User: The target is the IPT/TIG domain of human Plexin-B3, a semaphorin receptor. Which site does this nanobody cover?

Target: ARPYRLKPGHVLDVEGEGLNLGISKEEVRVHIGRGECLVKTLTRTHLYCEPPAHAPQPANGSGLPQFVVQMGNVQLALGPVQYEAE

Starting nanobody: EVQLVESGGGLVQPGGSLTLSCAASGSTFSNYAIAWYRQAPGKKRELVAGIDINGRPSYMDSVKGRFTISRDNAKNSVYLQMNSLRAEDTAVYYCAALRLLLRGRPIIEDYWGQGTLVTVSS

Predicted structure:
Amino acid sequence: ARPYRLKPGHVLDVEGEGLNLGISKEEVRVHIGRGECLVKTLTRTHLYCEPPAHAPQPANGSGLPQFVVQMGNVQLALGPVQYEAE
Amino acid sequence: EVQLVESGGGLVQPGGSLTLSCAASGSTFSNYAIAWYRQAPGKKRELVAGIDINGRPSYMDSVKGRFTISRDNAKNSVYLQMNSLRAEDTAVYYCAALRLLLRGRPIIEDYWGQGTLVTVSS
Repeated sequence: ARPYRLKPGHVLDVEGEGLNLGISKEEVRVHIGRGECLVKTLTRTHLYCEPPAHAPQPANGSGLPQFVVQMGNVQLALGPVQYEAE
Repeated sequence: EVQLVESGGGLVQPGGSLTLSCAASGSTFSNYAIAWYRQAPGKKRELVAGIDINGRPSYMDSVKGRFTISRDNAKNSVYLQMNSLRAEDTAVYYCAALRLLLRGRPIIEDYWGQGTLVTVSS
């Protein structure tokens, strides 16, 4: 899959349904590899988060870090993230 | 836009099994993670299981070991195999789609299907 190209200073946007159902806002965590994307806004259909300033290490040691939404025990990878140098 | 249709619900006895399907039309299905939710009468909708764009499944504790989620991107479908069903699994089951948007203006759209009823009773 083609990586999401992250520009410095931008927030990330997840579109979906039920993002705030069945689990509290405090239990929704977002990861980019071993780093955390700090959740700023959570609605039923959108999640915005602020990514780390620098590319995190991938969780499995190599390749691009994955964007993962964690809702309790459910983890949903939404694709790789490529930090742009600019 | 993706449109989702659930099917496969029905009446089953405790201990029985059902396979639910979530079929998508429209956009390329492989770019979406899919989650199953359920809502019992008088209860809040709850997350059950999910499958990500790489096909990796995960499950809430209430169904782990009993339910199996899988996807077939060639058929634009996700399946929920439910085994060892219990009365507390009685609910309307819904699927939903999630994706990471490219930078730009966000578009908010509802991606619920109509749901499929599963009844577990003697």

Model: It covers a hydrophobic patch of strands around target Phe67, Val74, Leu76 and Leu78, beside an acidic stretch carrying Asp13, Glu15 and Glu17. Numbering is sequential along each chain, without an antibody scheme. All structures and binding changes here are computed predictions, untested by measurement.

User: What do the nanobody mutations Leu101Asn and Ile108Asp do?

Model: In CDR3, Leu101 lies against target Asp13 and Glu15, and Ile108 against target Thr45. Predicted binding is about the same, so the starting design remains the current lead. Asn101 hydrogen-bonds to both acids. Asp108 forms a salt bridge with target Arg44 but sits near Glu17, and two other salt bridges disappear, so gains and losses may cancel.

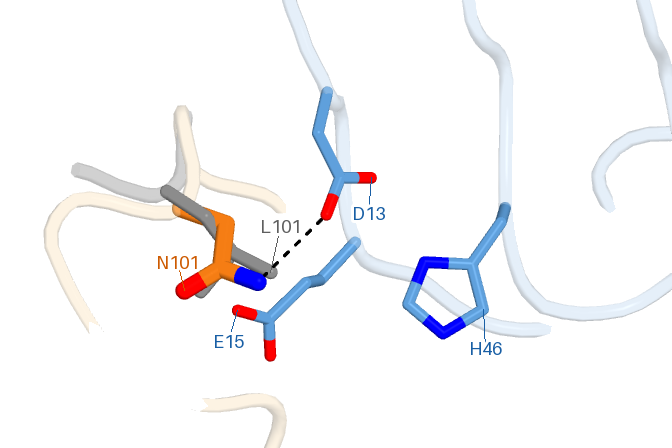
Leu101Asn beside target Asp13, Glu15 and His46, with the old side chain gray, the new one orange and target residues blue. Here and below, any dashes link polar atoms that lie close in one sampled model; the discussion ignores those that don't recur across predictions.

User: How about Arg103Tyr with Ile107Asn?

Model: Also in CDR3, Arg103 sits near the like charge of target Lys7, while Ile107 grazes target His46. This mutant's predicted binding is probably weaker. Tyr103 rests on Lys7, but binder Arg99 loses its backbone bond and salt bridge to target Glu15, which may outweigh the relief from repulsion.

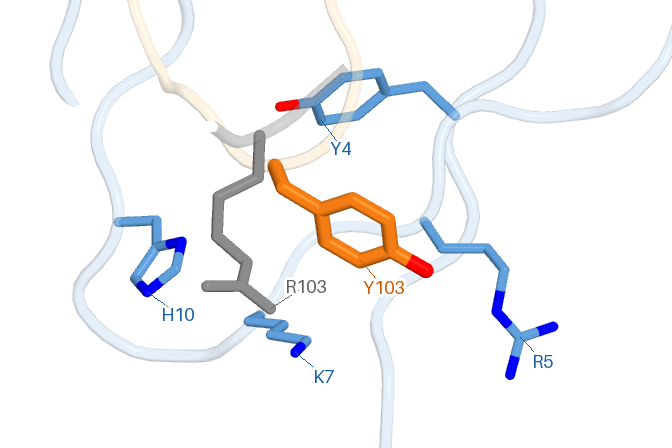
Arg103Tyr with target Tyr4, Arg5, Lys7 and His10.

User: And Ile108Tyr with Tyr111His?

Model: Ile108 touches target Thr45, and Tyr111, further along CDR3, hydrogen-bonds to target Glu15. Predicted binding hardly moves. Tyr108 spreads across target Glu15, Gly16 and Glu17 while His111 only brushes Glu17, which suggests one contact traded for another.

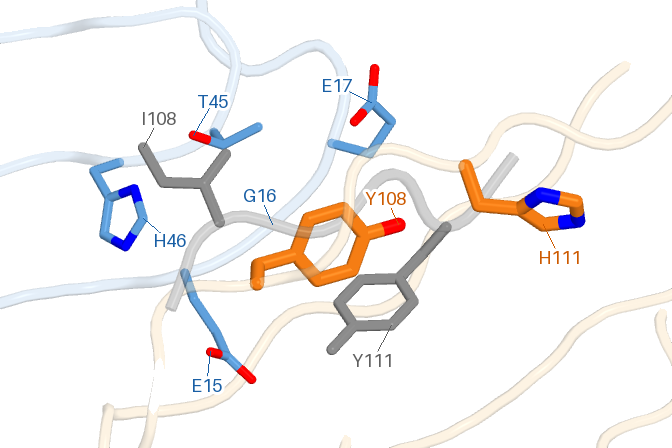
Ile108Tyr and Tyr111His near target Glu15, Gly16, Glu17 and Thr45.

User: What happens in CDR2 with Arg56His and Ser58Leu?

Model: Arg56 has no lasting contact, whereas Ser58 sits against target Val74 and hydrogen-bonds to the Gln75 backbone. Predicted binding is far weaker, and no reliable bound arrangement emerges. Leucine may crowd the serine's spot, though neither mutation is isolated.

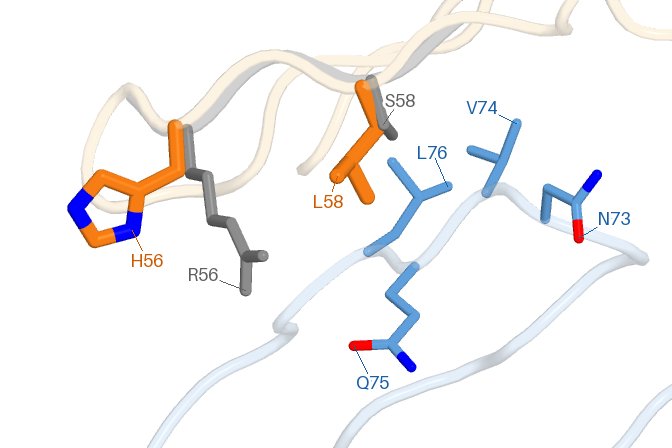
Ser58Leu and Arg56His beside target Asn73, Val74, Gln75 and Leu76.

User: What about Arg99Asn with Leu101Val?

Model: These CDR3 residues pair backbone to backbone with target Glu15 and Asp13 respectively, and Arg99 adds its salt bridge. The prediction is weaker binding, without a dependable structure to show which mutation is responsible.

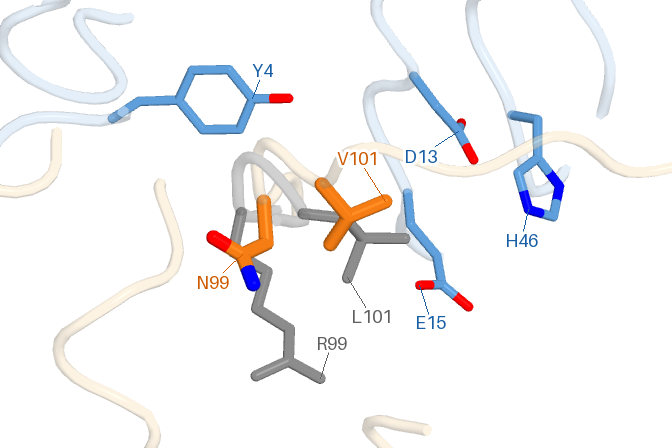
Leu101Val and Arg99Asn with target Tyr4, Asp13, Glu15 and His46.

User: And Arg99Met alone?

Model: Arg99 holds target Glu15 through both backbone and charge. Predicted binding is essentially unchanged. Met99 keeps the backbone bond, and binder Ile107 picks up contact with Glu15, so this salt bridge appears replaceable.

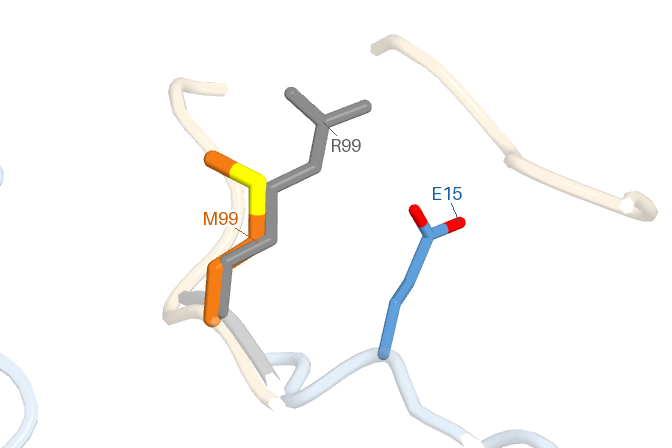
Arg99Met beside target Glu15.

User: How do Tyr59Gln and Leu100Phe fare?

Model: Tyr59 in CDR2 skims target Asn73 and Val74, while Leu100 in CDR3 nestles among target Tyr4, Leu12, Phe67 and Leu78. Binding is predicted to be weaker, and the nanobody's placement is uncertain. A rigid ring may fit that hydrophobic cluster poorly, but Gln59 could also contribute.

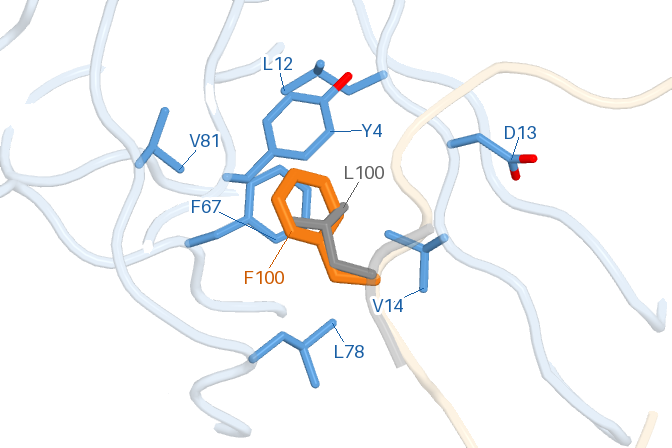
Leu100Phe among target residues including Tyr4, Leu12, Phe67 and Leu78.

User: What of Asp52Val with Leu98Tyr?

Model: Asp52 in CDR2 contacts target Leu76 and Ala77, hydrogen-bonding to the latter's backbone. Leu98 in CDR3 touches target Leu19 and Leu76. Predicted binding becomes much weaker. There is no trustworthy structure, so crowding around Leu76 by either replacement is only a guess.

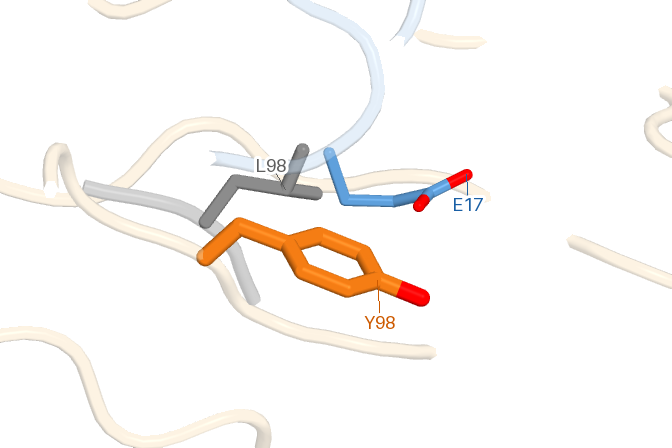
Leu98Tyr near target Glu17, with the old binder overlaid on the new pose.

User: What does Ser58Tyr do by itself?

Model: It replaces the small residue that meets target Val74 and the Gln75 backbone. Predicted binding is far weaker, with no credible placement. Here position 58 alone is responsible, plausibly because a large ring cannot fit so close to the strand.

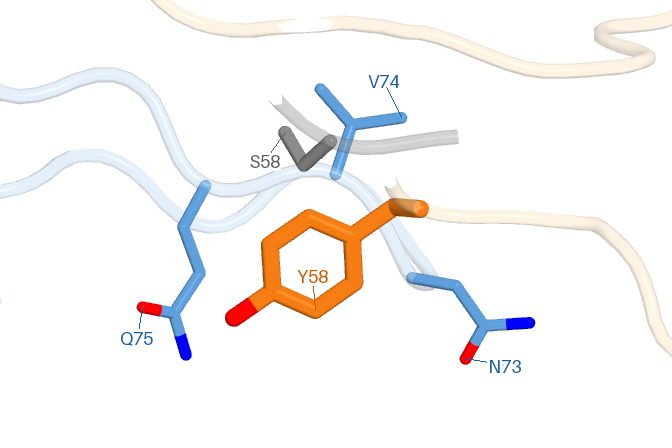
Ser58Tyr beside target Asn73, Val74 and Gln75.

User: And Pro106Ile?

Model: Pro106 in CDR3 only brushes target His46. Predicted binding is stronger, and this mutant becomes the current lead. Ile106 settles against target Tyr4, Val14 and Phe67 and pairs with the Glu15 backbone, while binder Arg99 gives up its bonds to Glu15. Unlike proline, isoleucine has a backbone NH to donate, so it probably lets the loop pair with the strand while burying a hydrophobic side chain.

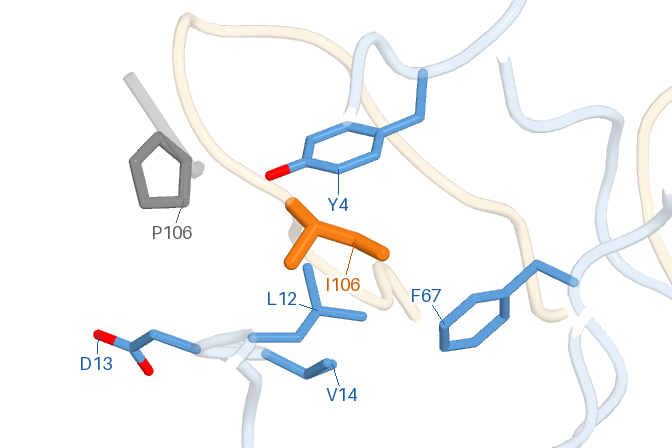
Pro106Ile with target Tyr4, Leu12, Val14 and Phe67, the old binder overlaid on the new pose.

User: What comes of Ile34Met with Leu101Arg?

Model: Ile34 in CDR1 grazes target Leu76, and Leu101 has no persistent contact in the current lead. The pair gives stronger predicted binding and is carried forward. Neither new residue adds a contact, although binder Leu100 now reaches target Gly79. The contacts do not really explain the gain.

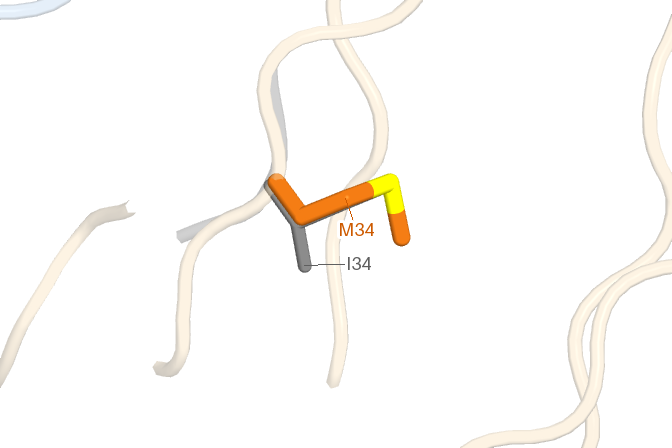
Ile34Met, with no target residue near enough to draw.

User: How about Arg103Asp and Ile107Ser?

Model: Arg103 now has no stable partner, and Ile107 lightly touches target Glu15. Predicted binding stays level, so the current lead stands. The replacements are similarly uninvolved, and new contacts elsewhere with target Arg2 and Asn73 seem to add little.

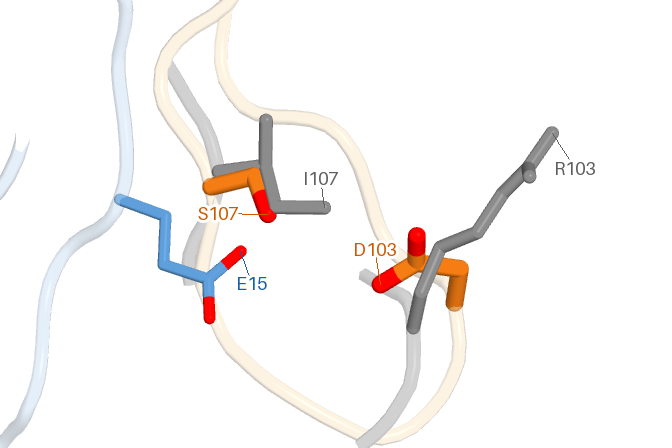
Ile107Ser and Arg103Asp with target Glu15.

User: And Asp52Val paired with Ile107His?

Model: Asp52 bonds to the backbone of target Ala77, while Ile107 skims target Glu15. Far weaker binding is predicted. His107 gains a hydrogen bond to Glu15. Val52 stays against target Leu76 and Ala77 but loses its hydrogen bond, and binder Ala33, Ser58 and Met60 lose packing on that strand. Both mutants containing Val52 fare badly, which casts suspicion on valine without isolating it.

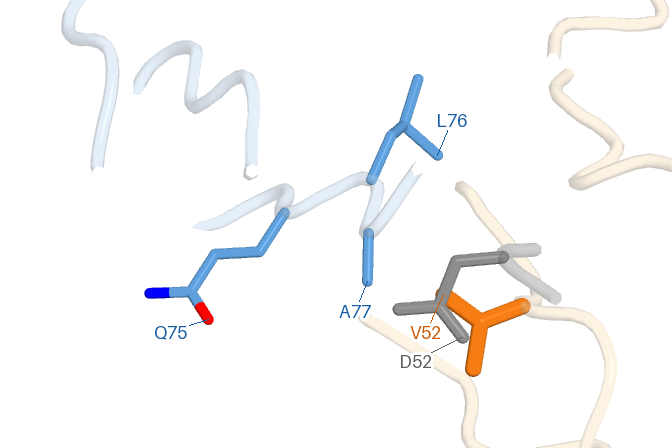
Asp52Val beside target Gln75, Leu76 and Ala77.

User: What about Ser58Tyr with Ile107Tyr?

Model: Ser58 still meets target Val74 and Gln75, and Ile107 just reaches target Glu15. Predicted binding comes out weaker. The nanobody shifts, putting Tyr58 on target Gly72 and Asn73, and Tyr107 on target Glu15 and Gly16 with a hydrogen bond to Glu17. Binder Leu47 leaves target Met71 and Val74, consistent with bulk at 58 displacing the framework.

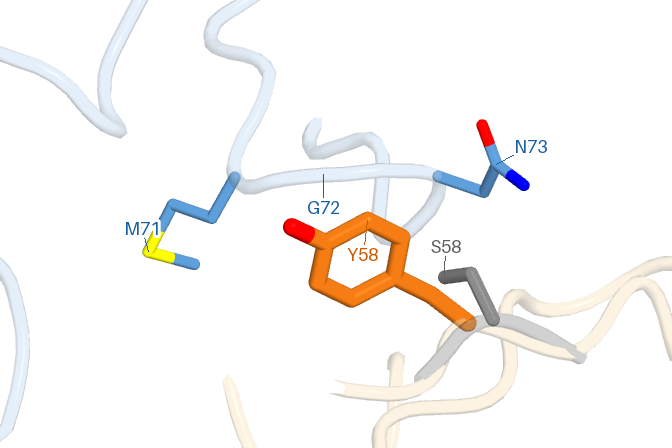
Ser58Tyr with target Met71, Gly72 and Asn73, the old binder overlaid on the new pose.

User: What do Ile107Arg and Asp110Ala do?

Model: In CDR3, Ile107 and Asp110 make glancing contact with target Glu15 and Glu17 respectively. Predicted binding is slightly stronger, making this the current lead. Arg107 forms a salt bridge with Glu15, and Ala110 has no regular contact. Adding a positive charge and removing a negative one both plausibly suit this acidic stretch, so the credit cannot be divided.

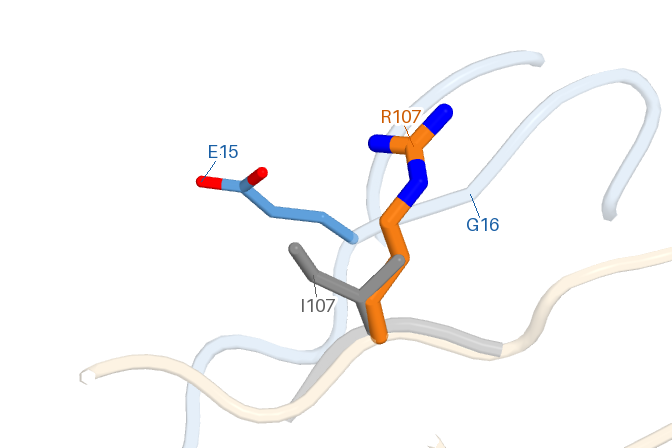
Ile107Arg beside target Glu15 and Gly16.

User: How does Ala33Val with Ser58Val fare?

Model: Ala33 in CDR1 rests on target Leu76, and Ser58 engages target Val74 and Gln75. There is little change in predicted binding, and neither mutation is kept. Val33 retains Leu76, but the nanobody moves, Val58 meets target Asn73, and binder Asp52 loses its bond to target Ala77. New contacts, including a salt bridge from binder Lys44 to target Glu27, may compensate.

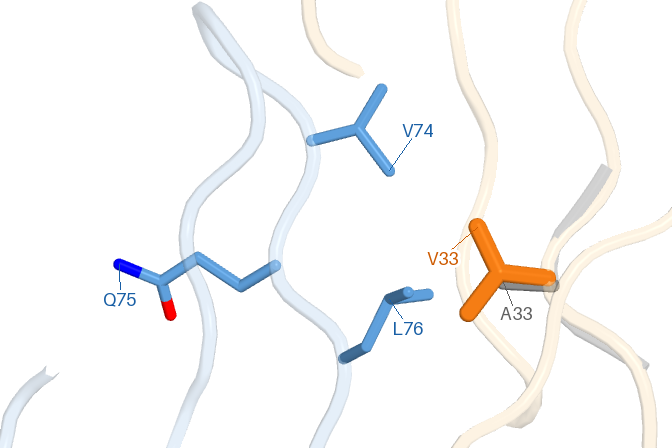
Ala33Val with target Val74, Gln75 and Leu76, the old binder overlaid on the new pose.

User: And Asp52Gly with Arg107Asn?

Model: Asp52 lies on target Leu76 and Ala77, and Arg107 pairs with the charge of target Glu15. Predicted binding is comparable, leaving the current lead in place. Gly52 loses those contacts, Asn107 bonds to the Glu15 backbone, and the nanobody repositions so that its framework backbone bonds to target Gly22. Asp52 thus seems dispensable when another arrangement compensates.

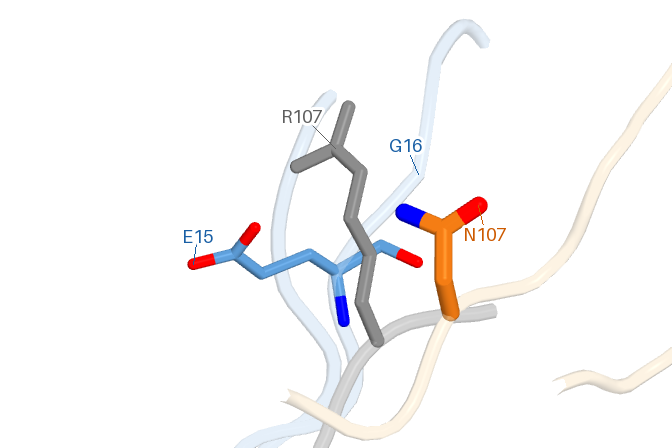
Arg107Asn beside target Glu15 and Gly16.

User: Which design is best overall?

Model: It carries Ile34Met, Leu101Arg, Pro106Ile, Ile107Arg and Asp110Ala. Its predicted binding is far stronger than the starting design's, with moderate confidence in the modelled interface.

Final nanobody: EVQLVESGGGLVQPGGSLTLSCAASGSTFSNYAMAWYRQAPGKKRELVAGIDINGRPSYMDSVKGRFTISRDNAKNSVYLQMNSLRAEDTAVYYCAALRLRLRGRIRIEAYWGQGTLVTVSS

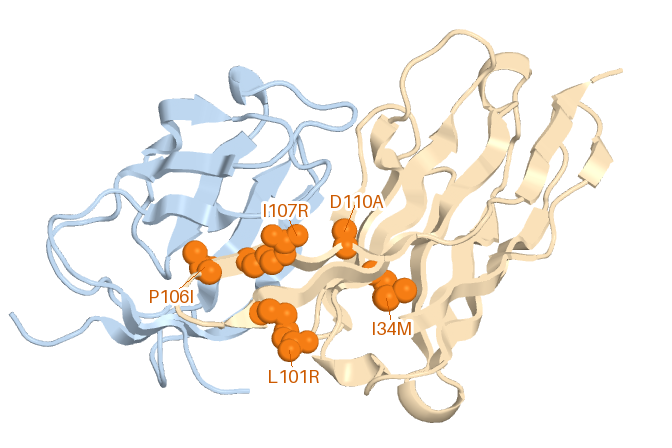
The whole final complex, with the target pale blue, the binder pale orange and side chains that differ from the start as orange spheres.

User: What does this target want from a binder?

Model: The predictions favor a CDR3 that combines backbone pairing with aliphatic side chains. Binder Ile106 and Ile108 both pair with the backbone of target Glu15 and, together with binder Leu100, cover the hydrophobic surface around target Val14, Phe67 and Leu78. Isoleucine at 106 has the clearest support, since it improves predicted binding as a single mutation. Positive charge nearby appears modestly useful, with binder Arg105 and Arg107 both bridging to Glu15.

Along the target strand from Val74 to Ala77, the favored arrangement uses compact binder residues, Ala33, Asp52 and Ser58, the latter two hydrogen-bonding to the target backbone. Hydrophobic framework residues Leu47 and Met60 cover Val74 beside them.

The predictions argue against bulk at binder position 58, especially tyrosine, although valine is tolerated in a shifted arrangement. Valine at 52 and phenylalanine at 100 also look risky, with the caution that each appears only alongside another mutation.